A minibinder against a hemerythrin-like protein from Postia placenta

An arginine flanked by two prolines is the most distinctive residue of this site, which spans a loop and neighboring helices on a hemerythrin-like domain-containing protein from Postia placenta. All structures here are computed, and every effect reflects how a structure prediction model scores the interface, with nothing measured.

Target sequence: MLLVRAMASGQLFDVTREVKSDHDNVRDLFARYQSTNDRTMKTAIANTLVREMEIHNDAVDISVYNYYETAGMGDMASQNKAELMKVREYALKAEATPLSEEYDRALEKAFRVFDDHAQDEEQRQHPLLKKKLSAEDNDKIARSFLKARKTVAPRPRPLTPQMTNVAEKAQELRGRAHSEVGEEPTNRMFVDVKHAHPTI

Starting binder, 76 residues: NEEERKELKKKVKTYLKQQEILDKMIDYYEKKLKKLKKEGKGNEKEIKRVKKILYRLRLAYDRTFRDYVEANFKLQ

The starting design, which the model cannot place reliably on the target, is the first baseline. Each variant is made from the current baseline and compared with it.

The combination R58K, E70Q and N72V is predicted to stabilize the complex. A defined binding mode emerges, with the binder's Lys58 against target Leu92, Gln70 against target Ile62, and Val72 grazing target Thr151. A neutral glutamine may suit a hydrophobic neighbor better than glutamate, but the credit cannot be divided. All three substitutions enter the baseline.

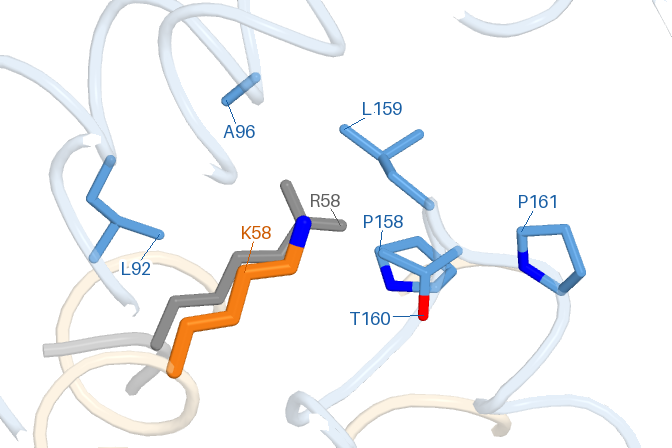
R58K near target Leu92 and Pro158, with the old side chain gray, the new one orange and target residues blue. In every panel, a dashed line is a polar contact in that particular model; a bond that most other predictions lack is treated as absent in the text.

D62F is expected to reduce affinity sharply. The binder's Asp62 forms a salt bridge with target Arg88, and with phenylalanine there the placement becomes uncertain. The ring probably offers no polar interaction to replace the one it removes.

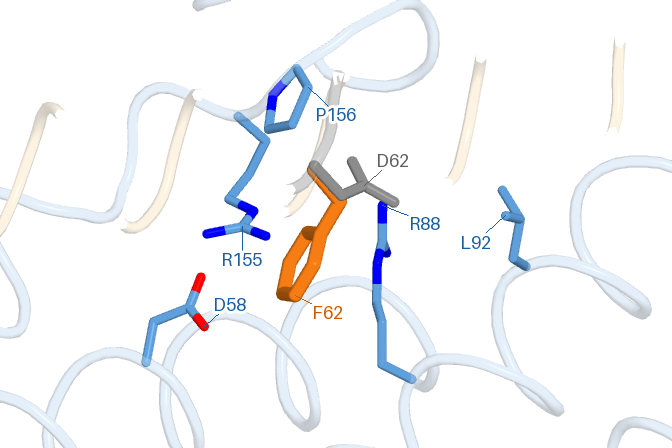
D62F laid onto the baseline pose, near target Asp58 and Arg88.

With E30Q, Y55F and F65L together, predicted affinity is much lower. In the baseline, binder Glu30 pairs with target Arg157, Tyr55 lies on target Leu92 and Lys93, and Phe65 covers target Arg155 and Pro156. A charge, a hydroxyl and a ring go at once, and any could explain why the binder no longer settles.

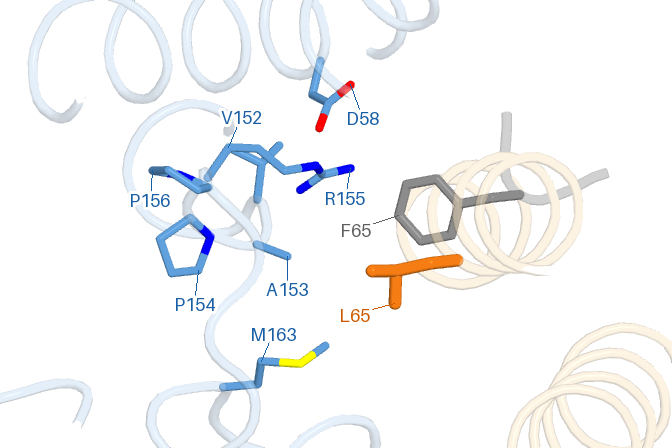
F65L near target Arg155 and Pro156.

R66L is far inferior by the score. The binder's Arg66 sits close to target Arg88, so leucine might seem to relieve a repulsion, yet no dependable complex results. The contacts do not explain this.

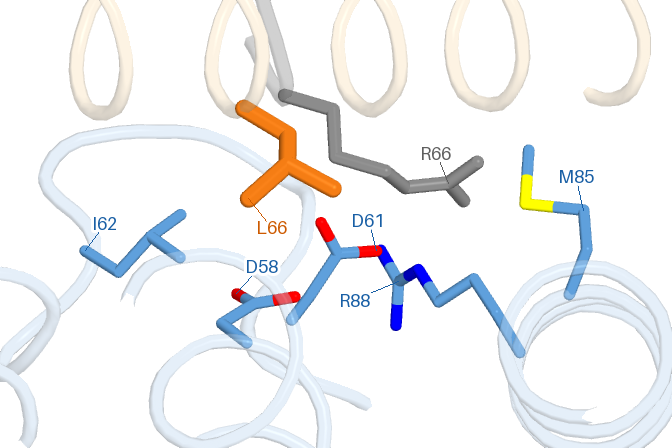
R66L among target Asp58, Asp61 and Arg88.

Pairing D62L with Q70E is predicted to destabilize the complex severely, leaving its geometry in doubt. Leucine cannot keep the salt bridge to target Arg88, and glutamate puts a charge where glutamine rests on target Ile62. Either may be costly, and the baseline stands.

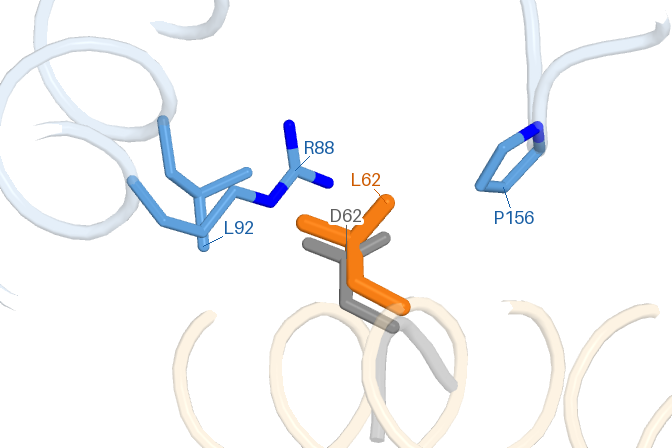
D62L laid onto the baseline pose, near target Arg88 and Leu92.

K58F underperforms in silico. The binder's lysine lies along target Leu92, whereas phenylalanine only brushes target Arg157 and Pro158. A flexible chain may follow the leucine surface more easily than a rigid ring, despite the ring's greater hydrophobicity.

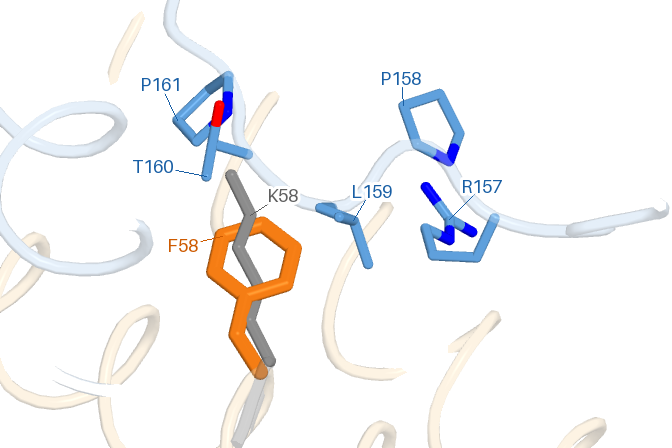
K58F near target Arg157 and Pro158, with the old binder laid onto the new pose.

D62Y with F65Y is expected to enhance affinity. The binder's Tyr62 gives up the salt bridge but stays against target Arg88, adds contact with target Met85 and Asp58, and hydrogen-bonds to that aspartate. Tyr65 keeps target Pro156 but leaves Arg155. Elsewhere, binder Tyr55 reaches target Glu89 and binder Arg66 pairs with target Asp61, while binder Glu30 loses its bridge to target Arg157. The contrast with D62F suggests that the hydroxyl matters, although the accompanying F65Y prevents a firm assignment. Both tyrosines are carried forward.

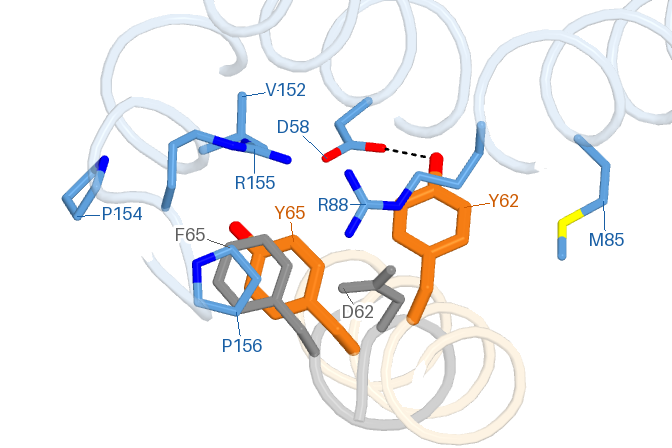
D62Y and F65Y near target Asp58, Met85, Arg88 and Pro156.

Predicted affinity is far lower for I26T, K37L and K58F combined, and the model cannot position the binder with certainty. Threonine offers less nonpolar surface than binder Ile26 presents to target Arg157, and binder Lys37 only skims target Gln162. K58F, already unfavorable alone, again replaces the lysine on target Leu92 and may share the blame.

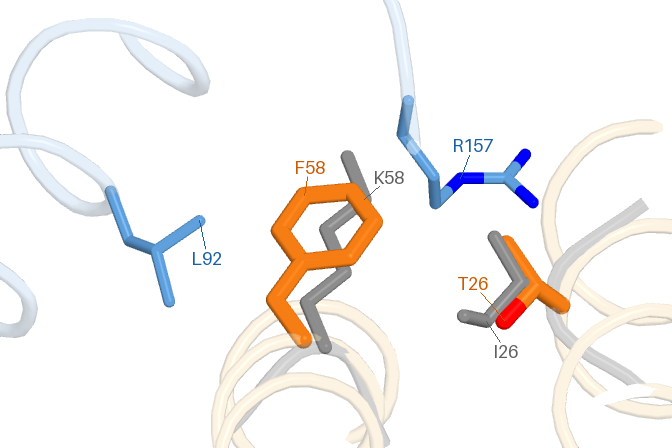
I26T and K58F laid onto the baseline pose, near target Arg157 and Leu92.

A71V is superior by the score and joins the baseline. Neither alanine nor valine at this binder position touches the target consistently, so contacts do not account for the gain. An indirect effect on the binder's second helix is possible.

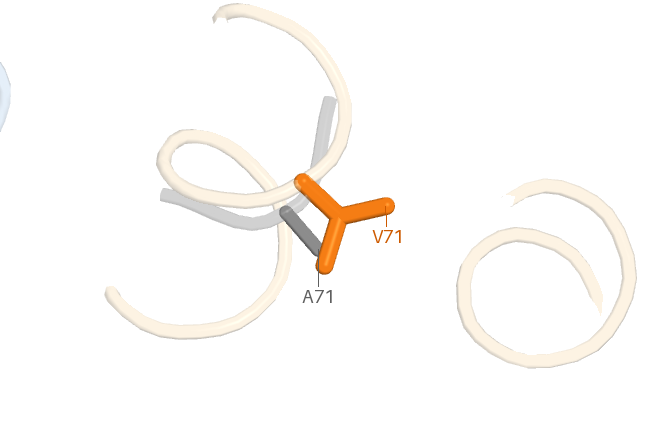
A71V, with no target residue close enough to be drawn.

E20D together with R63K is predicted to destabilize the complex. Binder position 20 has no lasting target contact in either form, and Lys63 rests on target Met85 as arginine does. Both substitutions conserve charge, and the contacts leave the loss unexplained.

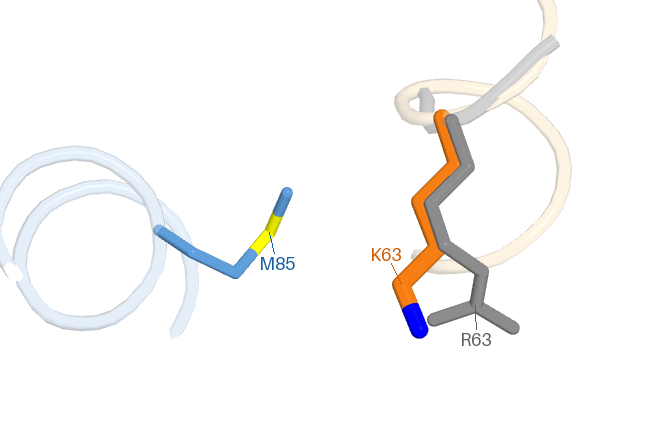
R63K beside target Met85.

Y62L plus Y65F underperforms by a wide margin in silico, with no reliable placement. In the current baseline, binder Tyr62 hydrogen-bonds to target Asp58, and Tyr65 to the backbone of target Val152. Neither replacement can make such a bond, and leucine also has less surface for target Met85 and Arg88. The hydroxyls plausibly help fix the helix in position, though their separate contributions are unknown.

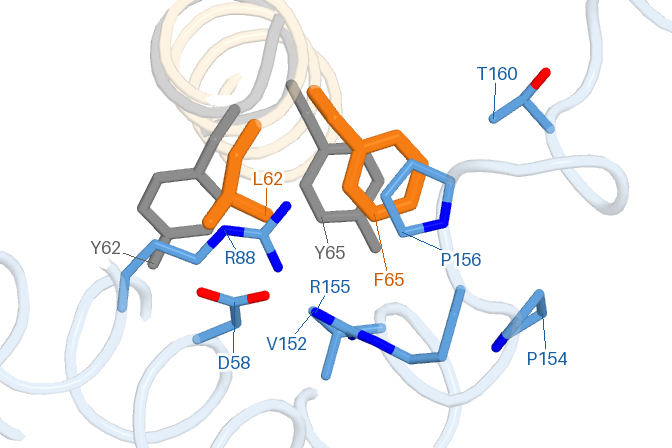
Y62L and Y65F laid onto the baseline pose, near target Asp58, Arg88, Val152 and Pro156.

V69L is expected to reduce affinity. Leucine keeps the valine's contact with target Val152 and also reaches target Asp58, but the binder shifts. Its Gln70 gains a hydrogen bond to target Asp61, while its Tyr61 and Tyr65 lose target Arg157 and Pro156, respectively. The larger side chain seems to lever the helix off the loop.

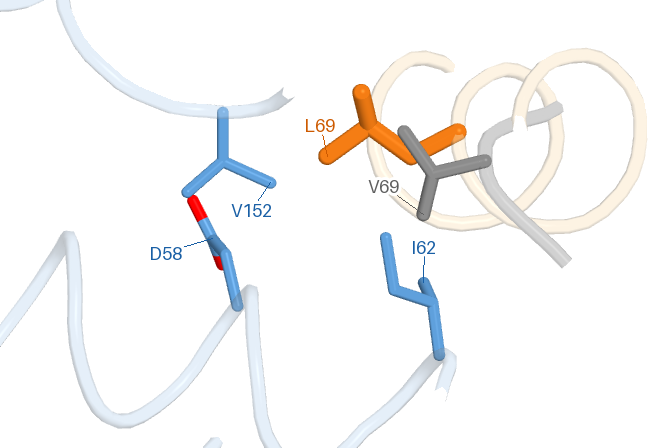
V69L among target Asp58, Ile62 and Val152.

The Y62N and Q70A variant is markedly inferior by the score. The binder moves, its Tyr65 gains target Arg155, and its Asn62 meets target Leu159 instead of Asp58, Met85 and Arg88. Ala70 still touches target Ile62 but lacks the glutamine's hydrogen bond to target Asn66. Shorter side chains probably fail to reach the original polar partners.

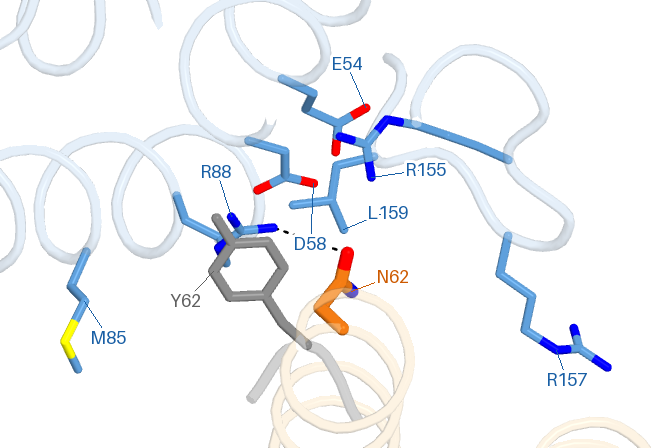
Y62N near target Asp58, Met85, Arg88 and Leu159.

For R63V with Q70V, predicted affinity is much lower and the binding mode is unresolved. Binder Arg63 lies on target Met85, and Gln70 spans target Ile62 and Asn66. Valine has less reach, no side-chain hydrogen bonding and a weaker helix preference, any of which could contribute.

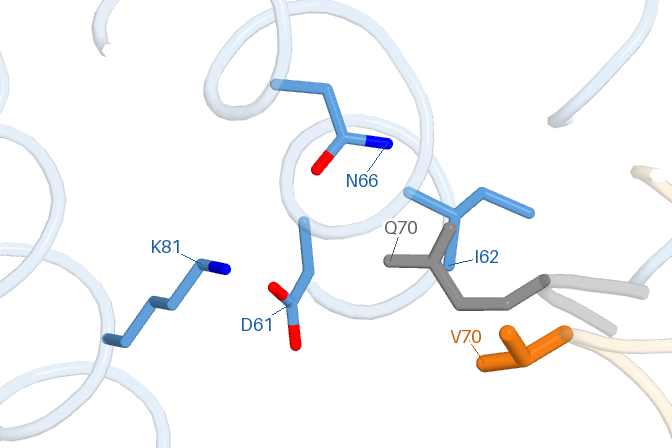
Q70V near target Ile62 and Asn66.

Together, D23Y, Y61T and R66I are predicted to destabilize the complex greatly. Binder position 23 loses its salt bridge to target Arg157, and position 61 its contact with target Pro156 and Arg157. Ile66 presses on target Asp58 and Asp61, which arginine only grazes in this baseline, a poor chemical match. As the binder shifts, its Ile26 and Asp27 also leave Arg157, and its Tyr65 leaves Pro156 and gains a hydrogen bond to the backbone of target Ala153. Release of the loop is a likely cause.

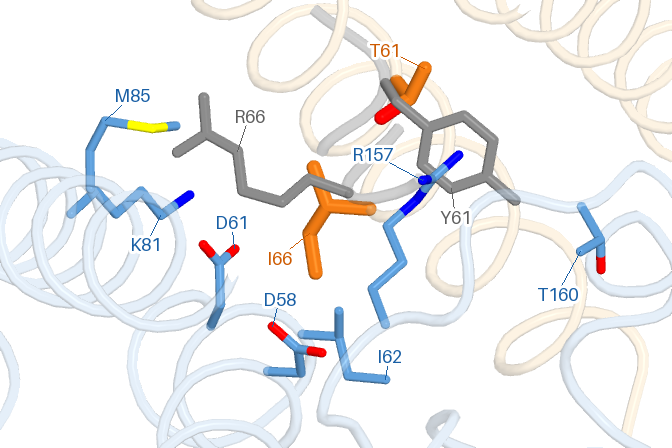
Y61T and R66I near target Asp58, Asp61 and Arg157.

L16E, Q19M and D23L jointly underperform in silico. Binder position 16 stays clear of the target, Met19 finds target Val166, and Leu23 trades the salt bridge with target Arg157 for contact with target Lys169. The binder slides, and its Ile26, Asp27 and Tyr61 lose Arg157 too. The new nonpolar contacts apparently do not compensate.

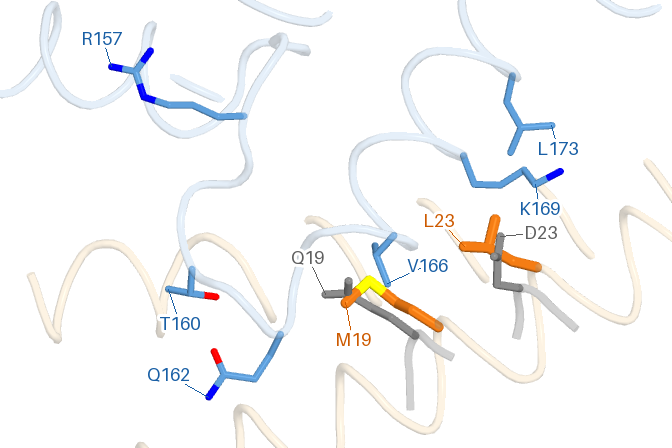
Q19M and D23L near target Arg157, Val166 and Lys169.

The set I26K, Y55M and Y61P is expected to reduce affinity steeply, and it yields no trustworthy placement. Lysine puts a positive charge where binder Ile26 meets target Arg157, and methionine removes the ring lying on target Leu92 and Lys93. Proline removes the ring on target Pro156 and Arg157 and may kink the helix. Each is a plausible liability.

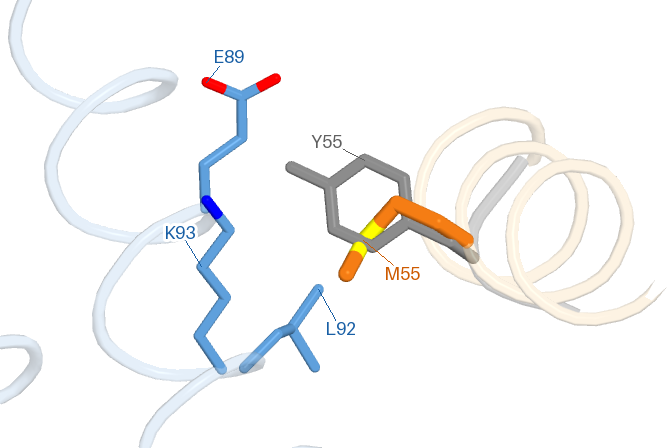
Y55M near target Glu89, Leu92 and Lys93.

The best design overall carries R58K, D62Y, F65Y, E70Q, A71V and N72V. It is far superior to the start by the score, and its interface is modelled with confidence.

Final sequence: NEEERKELKKKVKTYLKQQEILDKMIDYYEKKLKKLKKEGKGNEKEIKRVKKILYRLKLAYYRTYRDYVQVVFKLQ

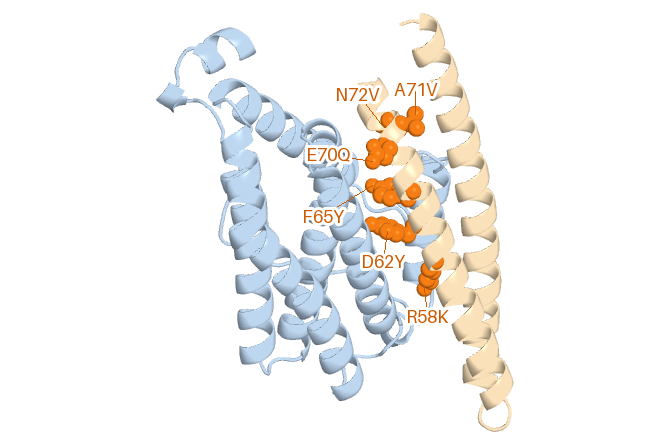
The final complex, with the target pale blue, the binder pale orange and side chains that differ from the start as orange spheres.

The predictions favor a binder that surrounds target Arg157, with acidic Asp23 and Asp27 for its charge and with Ile26 and Tyr61 against its side chain. On the second helix they favor tyrosines that combine broad contact with a hydrogen bond: Tyr62 at target Asp58, Met85 and Arg88, and Tyr65 at target Pro156 and the Val152 backbone. They also favor flexible Lys58 on target Leu92, compact Val69 on target Val152, long Arg63 on target Met85, and neutral, polar Gln70 at target Ile62 and Asn66. Much of this rests on combined substitutions.

Binder Tyr55 and Leu59 cover the patch around target Leu92, while Phe73 and Gln76 lie by target Lys147. Of these four, only Tyr55 is varied, and never alone. Binder Arg66 and Val71 are favored for reasons the contacts leave unclear. The computed results argue against purely hydrophobic residues at binder positions 62 and 66, a ring at 58, extra bulk at 69, and new contacts gained at the cost of the target's Pro156 and Arg157.